Mutating an antibody against a transposase

A glutamate on a helix of the target, a transposase, stands out at this site because arginines of the starting antibody Fv cluster around it. Nearby lie more acidic residues, some nonpolar side chains and the target's own arginines.

Target: MLRFANDLRVYLYREPVDFRCGINTLAVLVEESMRLDPLAGAVYAFRNRKCDRIKLLLYERTGFWLLLRRLEEDRFVWPRRDEDVIELTTQQLHWLLDGIDIDALRRHPARHYEHAG

Starting antibody: VH: EVQLVQSGAEVKKPGASVKVSCKASGYTFTRHRMHWVRQAPGQGLEWIGGIRAALDYTKYRQKFQGRVTMTADTSTSTVYMELSSLRSEDTAVYYCAREGLGPDPRYRTYYFDVWGQGTLVTVSS VL: DVQVTQSPSSLSASVGDRVTITCRSSQSLQLGKGINLLSWYLHKPGKAPQLLIYEASNRASGVPDRFSGSGSGTDFTLTISSLQPEDFATYYCMQGQFSPLTFGQGTKVEIK

A model of the two together, with the target as the first chain:
Amino acid sequence: MLRFANDLRVYLYREPVDFRCGINTLAVLVEESMRLDPLAGAVYAFRNRKCDRIKLLLYERTGFWLLLRRLEEDRFVWPRRDEDVIELTTQQLHWLLDGIDIDALRRHPARHYEHAG
Amino acid sequence: EVQLVQSGAEVKKPGASVKVSCKASGYTFTRHRMHWVRQAPGQGLEWIGGIRAALDYTKYRQKFQGRVTMTADTSTSTVYMELSSLRSEDTAVYYCAREGLGPDPRYRTYYFDVWGQGTLVTVSS
Amino acid sequence: DVQVTQSPSSLSASVGDRVTITCRSSQSLQLGKGINLLSWYLHKPGKAPQLLIYEASNRASGVPDRFSGSGSGTDFTLTISSLQPEDFATYYCMQGQFSPLTFGQGTKVEIK
Repeated sequence: MLRFANDLRVYLYREPVDFRCGINTLAVLVEESMRLDPLAGAVYAFRNRKCDRIKLLLYERTGFWLLLRRLEEDRFVWPRRDEDVIELTTQQLHWLLDGIDIDALRRHPARHYEHAG
Repeated sequence: EVQLVQSGAEVKKPGASVKVSCKASGYTFTRHRMHWVRQAPGQGLEWIGGIRAALDYTKYRQKFQGRVTMTADTSTSTVYMELSSLRSEDTAVYYCAREGLGPDPRYRTYYFDVWGQGTLVTVSS
Repeated sequence: DVQVTQSPSSLSASVGDRVTITCRSSQSLQLGKGINLLSWYLHKPGKAPQLLIYEASNRASGVPDRFSGSGSGTDFTLTISSLQPEDFATYYCMQGQFSPLTFGQGTKVEIK
């Protein structure tokens, strides 16, 4: 199900969230804490405290998708940045979902912080 | 083509409640936040609160917290504002206003691109 | 609450005049790089308010190009380059960066 267009915007929330939260609570978090629009068709990524689960929130056409991925033996390696909201490329999201350390693969971060809003 | 049509004028006594409706047409109702703004006689504009119908999420100015309730009916594309325990200083024209999306839809913005015609609420003994 | 203060409170002008209205915020209205959450509205008695400018400098759809907005941070300006008969109204700025949303007190533009 994780097939993304090249122009997809991906935003990570740096801090853990309570994974008892459903679609509406996470969408309000996007709106109030991330200062982004949960209905804009971007992907919003959240982790639990243990970082063995990720939730992806996406609005598509007339509804929300909430996708949960659980690693059985490993943990996701969350980016170690100062911003509360981290923009990723589609490729970086795929690496994150595979448990890869995105920061270890980065050669030149200048492009990403040049577009920080 | 985008329109917000409000219910008619109301006359109320102190202590009563009023419920004003705002029917939207010409756009995807759930895509935009809706706000309520009032203007008392001789006064400027005052924001009351807003609602995101898609999330059933409301936010009110603190002075109205506990007296205002905003609801939405997505099947009729209508937002309601109910104000209770009315006082004479609540006499005002009440407007619904649609929040615009801005040129970069990724960011939440606060500006009102379409307004209803206004509803006069008069509170008098 | 973030205060937004307009100047002047009123002015008299003739058709064809250049009119400038300022709005000053008690806090910066900048959201990230280059976005300033200030909007301008025109309001005539008995009519609904009408959006003129959003995000400090963007003209709303259908608004004539004689209206322009400028400024950043705490200081913002609405300019009407050549006043027309339909422009006599009260003008309001509104800040959208902080809750609660707050309007300036208004500037009444009257015919001389």

The prefixes H: and L: mark the antibody's heavy and light chains, each numbered sequentially. Unprefixed residues, like that glutamate, Glu31, belong to the target. All structures and binding effects come from computer models, not measurements. Each round mutates the current lead, initially the starting antibody.

1. Mutating H:arginine 52 to tyrosine and L:glycine 32 to histidine reduces predicted binding. H:Arg52, in CDR-H2, forms salt bridges with Glu31 and Asp37, whereas the neutral tyrosine only rests against Glu31 and Leu39. Neither residue at L:32 makes a lasting contact, so the lost charge pairing is the likelier cause.

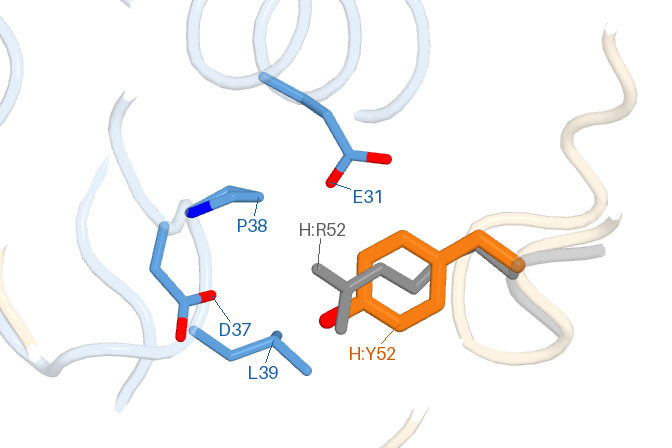
H:arginine 52 to tyrosine beside Glu31, Asp37 and Leu39, with the old side chain gray, the new one orange and target residues blue. Throughout, dashed lines are the polar contacts of just the one model drawn; some don't hold up in repeat predictions, and the text doesn't count them.

2. With H:arginine 33 to asparagine and L:glycine 32 to leucine, the design ranks lower. H:Arg33, in CDR-H1, lies against Glu31 and pairs with its charge, while the shorter asparagine offers only a hydrogen bond. L:32 again stays clear, suggesting that Glu31 prefers a positive partner.

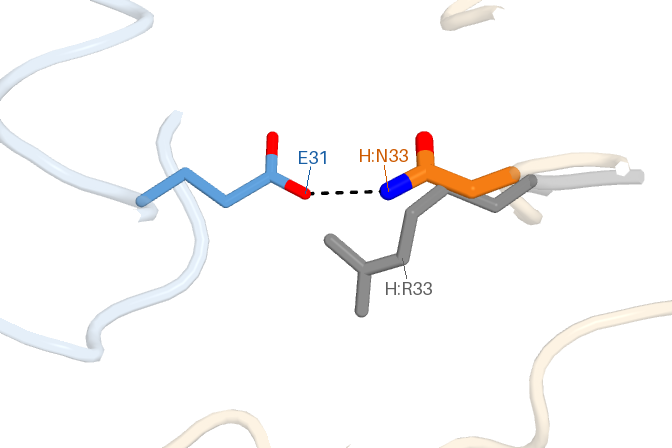
H:arginine 33 to asparagine beside Glu31.

3. Changing H:tyrosine 107 to glutamine, L:leucine 31 to glutamine and L:lysine 33 to asparagine leaves predicted binding about unchanged. H:Tyr107, in CDR-H3, leans on Leu36, which glutamine only grazes, and the light-chain positions have little contact before or after. The ring appears dispensable, but these mutations are not kept.

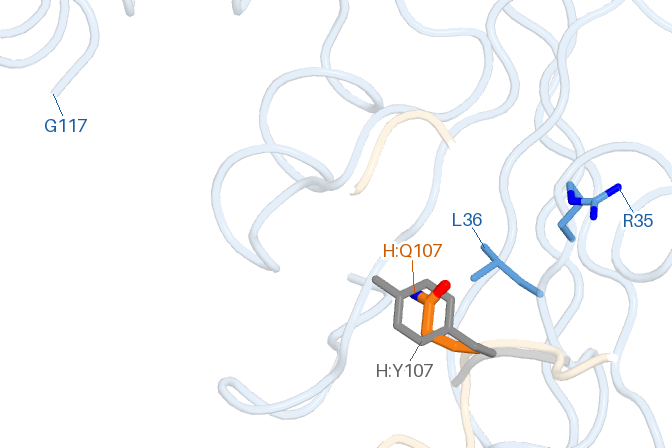
H:tyrosine 107 to glutamine near Arg35 and Leu36.

4. The combination of H:arginine 31 to lysine, H:arginine 108 to tyrosine and L:glycine 32 to histidine comes out far behind in the prediction. In the current lead, H:Arg31 pairs with Asp37, while H:Arg108 pairs with Glu32 and hydrogen-bonds to the backbone of Glu31 and Arg35. The model cannot place the mutant reliably. Disrupting this network is a plausible cause, though no mutation can be singled out.

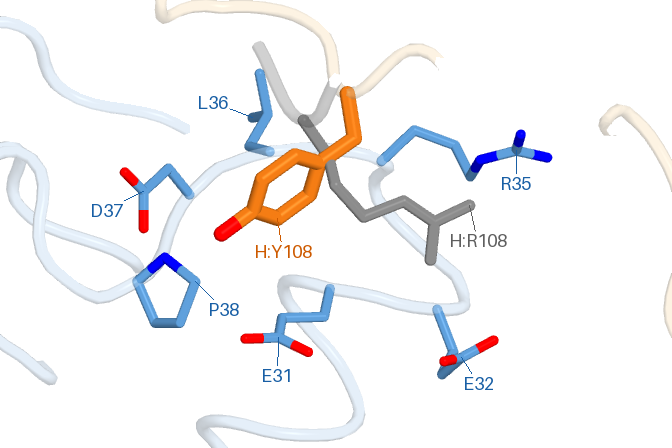
H:arginine 108 to tyrosine with Glu31, Glu32 and Arg35.

5. Mutating H:arginine 52 to tyrosine and H:tyrosine 57 to asparagine makes the antibody much less likely to bind, by the model. No dependable bound arrangement emerges. The drop exceeds that of round 1, perhaps because the design loses both the H:Arg52 salt bridges and the H:Tyr57 ring that covers Val28 and Glu32.

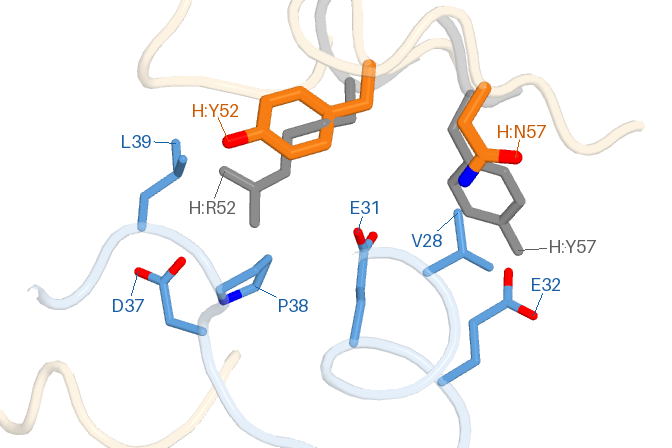
H:arginine 52 to tyrosine and H:tyrosine 57 to asparagine with Val28, Glu31, Glu32 and Asp37.

6. Changing H:leucine 55 to phenylalanine improves predicted binding. The CDR-H2 leucine touches Ala27 and Phe64. Phenylalanine keeps those contacts, extends to Asn24, Val28, Glu31 and Pro38, and adds a backbone hydrogen bond to Asn24. Its broad, flat ring probably fills this partly nonpolar patch more completely. The mutant becomes the current lead.

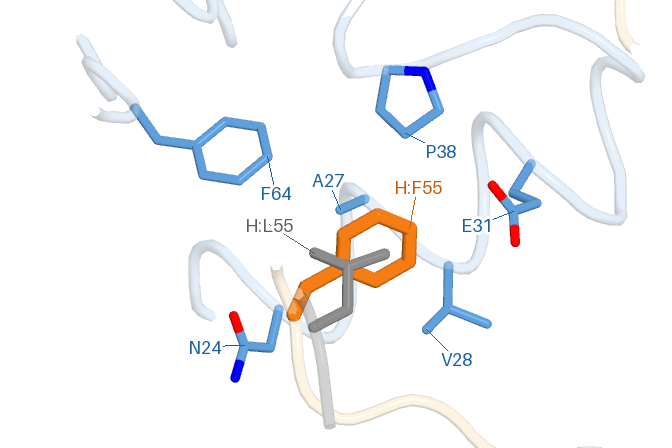
H:leucine 55 to phenylalanine among Asn24, Ala27, Val28, Pro38 and Phe64.

7. With H:arginine 106 to tyrosine, H:tyrosine 110 to arginine and L:serine 99 to tyrosine, the design ranks higher. In CDR-H3, H:Arg106 sits close to the similarly charged Arg9. Tyrosine removes that likely repulsion, nestles against Arg9, Ala40 and Ala42, and preserves the backbone hydrogen bond with Asp37. From formerly idle positions, H:Arg110 forms a salt bridge with Glu32, and L:Tyr99 touches and hydrogen-bonds to the same glutamate. Any of these could contribute, and all three join the current lead.

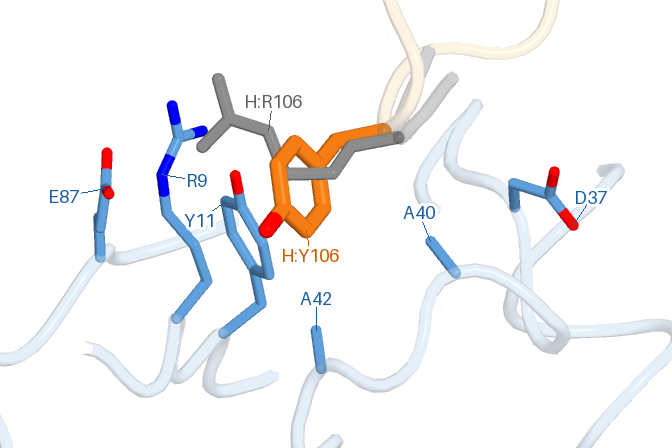
H:arginine 106 to tyrosine near Arg9, Asp37, Ala40 and Ala42.

8. Mutating H:phenylalanine 55 to leucine reduces predicted binding. Contact at this position shrinks back to Ala27 and Phe64. Although H:Arg52 regains a salt bridge with Asp37 that disappears in round 7, the ring's wider coverage seems to be worth more.

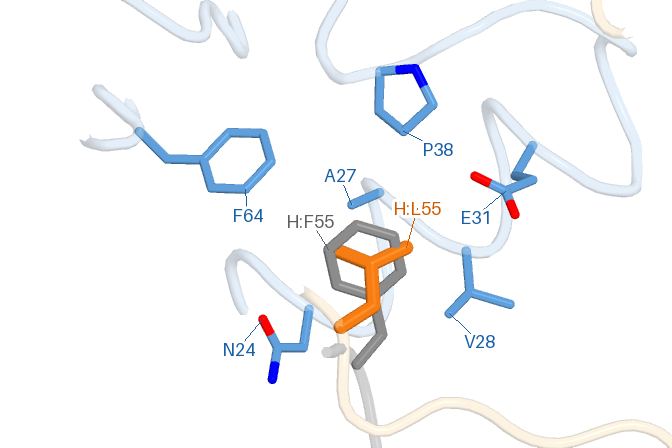
H:phenylalanine 55 to leucine with Ala27, Val28, Pro38 and Phe64.

9. A design carrying H:phenylalanine 55 to tryptophan and L:tyrosine 99 to asparagine comes out behind in the prediction. Tryptophan covers most of the same patch but misses Phe64. Asparagine, in CDR-L3, still hydrogen-bonds to Glu32 but no longer packs against it. Either loss could matter, and a larger ring need not fit better.

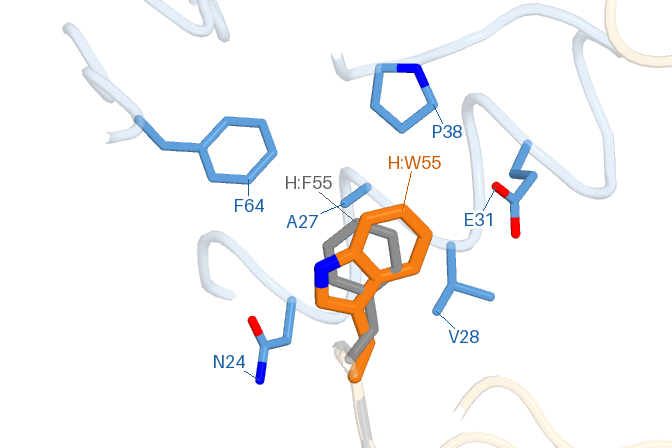
H:phenylalanine 55 to tryptophan with Asn24, Val28, Pro38 and Phe64.

10. After H:arginine 110 to glutamine, predicted binding is essentially unchanged. Glutamine gives up the salt bridge with Glu32 but also removes a positive charge near Arg35, and these effects may cancel. The gain in round 7 therefore probably does not depend on this salt bridge. The current lead retains H:Arg110.

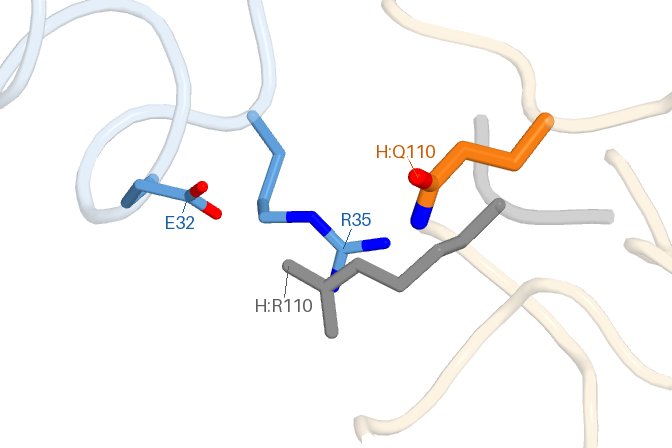
H:arginine 110 to glutamine near Glu32 and Arg35.

11. Together, H:arginine 33 to leucine, H:tyrosine 107 to asparagine and L:tyrosine 99 to valine rank lower than the current lead. Leucine cannot replace the salt bridges H:Arg33 now makes with Glu31 and Glu32, asparagine only brushes Leu36, and valine falls short of Glu32. Since round 3 tolerates losing H:Tyr107, depriving the glutamates of partners is the more likely explanation.

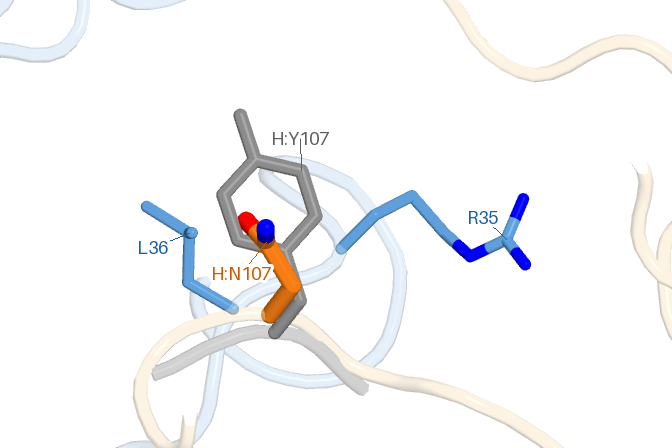
H:tyrosine 107 to asparagine near Arg35 and Leu36.

12. Changing H:phenylalanine 55 to alanine, L:glycine 34 to leucine and L:tyrosine 99 to proline greatly reduces predicted binding. The modelled complex is too uncertain to read new contacts. The mutations remove the rings facing Phe64 and Glu32, and replacing glycine or adding proline may also distort the light-chain loops.

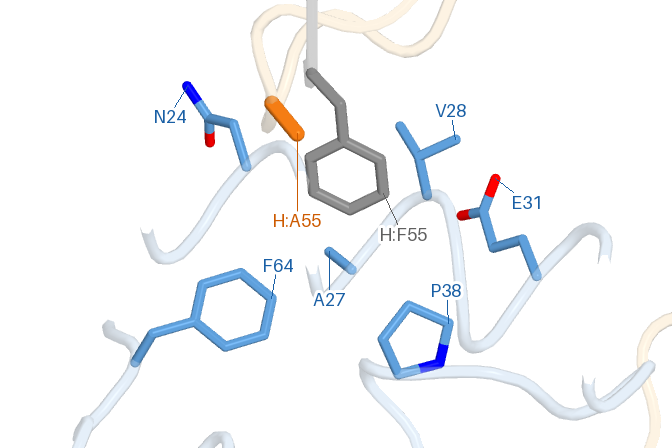
H:phenylalanine 55 to alanine with Ala27, Val28, Pro38 and Phe64.

13. With H:tyrosine 57 to lysine, H:tyrosine 107 to serine and L:leucine 31 to isoleucine, the design ranks far lower. The original residues rest on Val28 and Glu32, on Leu36, and on Arg35, respectively, but the mutant has no trustworthy placement. Lysine might seem suited to Glu32, yet, as in round 5, losing the H:Tyr57 ring may be costly.

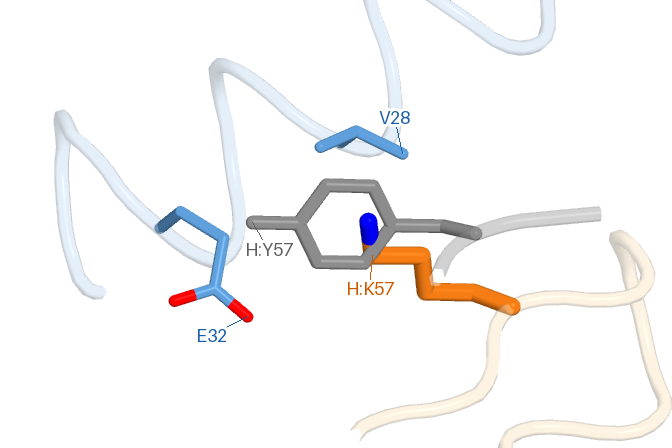
H:tyrosine 57 to lysine beside Val28 and Glu32.

14. Mutating H:tyrosine 57 to tryptophan and H:proline 105 to glutamine puts the design far behind in the prediction. Local contacts do not explain this: tryptophan still meets Val28 and Glu32, even hydrogen-bonding to the latter, and H:105 still skims Asp37 and Ala40. However, H:Phe55 loses Asn24 and Phe64, so the bulkier ring may displace its neighbor. Removing proline may also loosen CDR-H3.

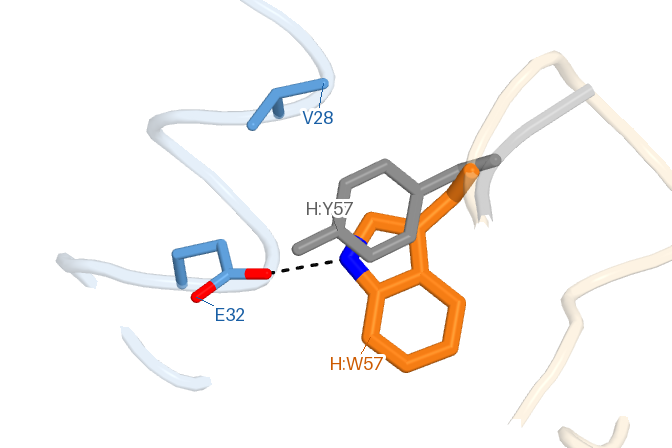
H:tyrosine 57 to tryptophan beside Val28 and Glu32, with the old antibody superimposed on the new pose.

15. Changing H:proline 103 to alanine and L:lysine 33 to proline makes the antibody more likely to bind, by the model. Neither position consistently touches the target before or after, so direct contacts offer no explanation. Elsewhere, L:Gln97 gains a backbone hydrogen bond to Arg35 and H:Arg108 stops resting on Asp37, which may reflect altered loop shapes. Both mutations are kept.

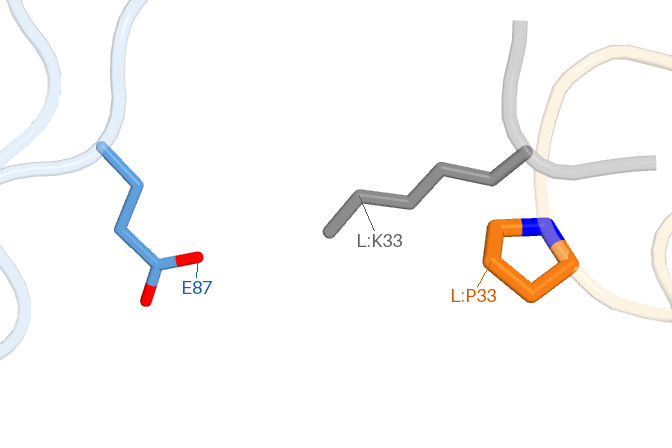
L:lysine 33 to proline, shown with Glu87.

The best design combines H:Phe55, H:Ala103, H:Tyr106, H:Arg110, L:Pro33 and L:Tyr99. It ranks far above the starting antibody, and its interface is predicted with confidence.

Final antibody: VH: EVQLVQSGAEVKKPGASVKVSCKASGYTFTRHRMHWVRQAPGQGLEWIGGIRAAFDYTKYRQKFQGRVTMTADTSTSTVYMELSSLRSEDTAVYYCAREGLGADPYYRTRYFDVWGQGTLVTVSS VL: DVQVTQSPSSLSASVGDRVTITCRSSQSLQLGPGINLLSWYLHKPGKAPQLLIYEASNRASGVPDRFSGSGSGTDFTLTISSLQPEDFATYYCMQGQFYPLTFGQGTKVEIK

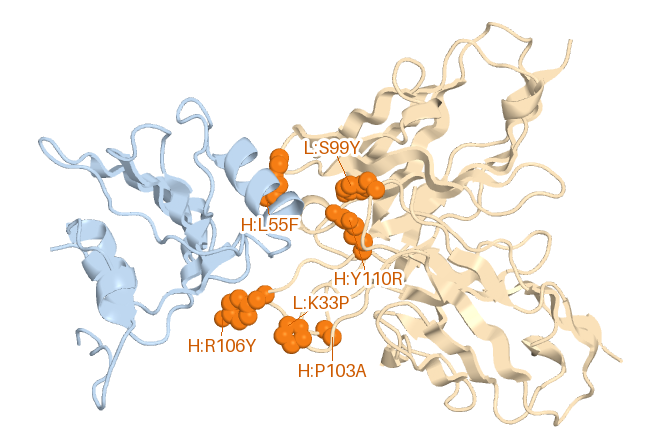
The whole final complex, with the target pale blue, the antibody pale orange and side chains that differ from the start as orange spheres.

Against this target, the predictions favor arginines facing the acidic residues: H:Arg31 at Asp37, H:Arg33 at Glu31 and Glu32, and H:Arg52 and H:Arg108 at Glu31. They also favor well-fitted aromatic rings. The clearest case is H:Phe55, spanning the patch from Asn24 to Phe64. Combined mutations support tyrosine at H:57 over Val28 and Glu32, at L:99 against Glu32, and at H:106, where a neutral ring suits neighboring Arg9. H:107 and H:110 appear more tolerant, while H:Ala103 and L:Pro33 are favored as a pair without steady contact of their own.

The predictions disfavor designs that neutralize the arginines around Glu31, shrink or enlarge the rings at H:55 and H:57, or remove the ring at L:99.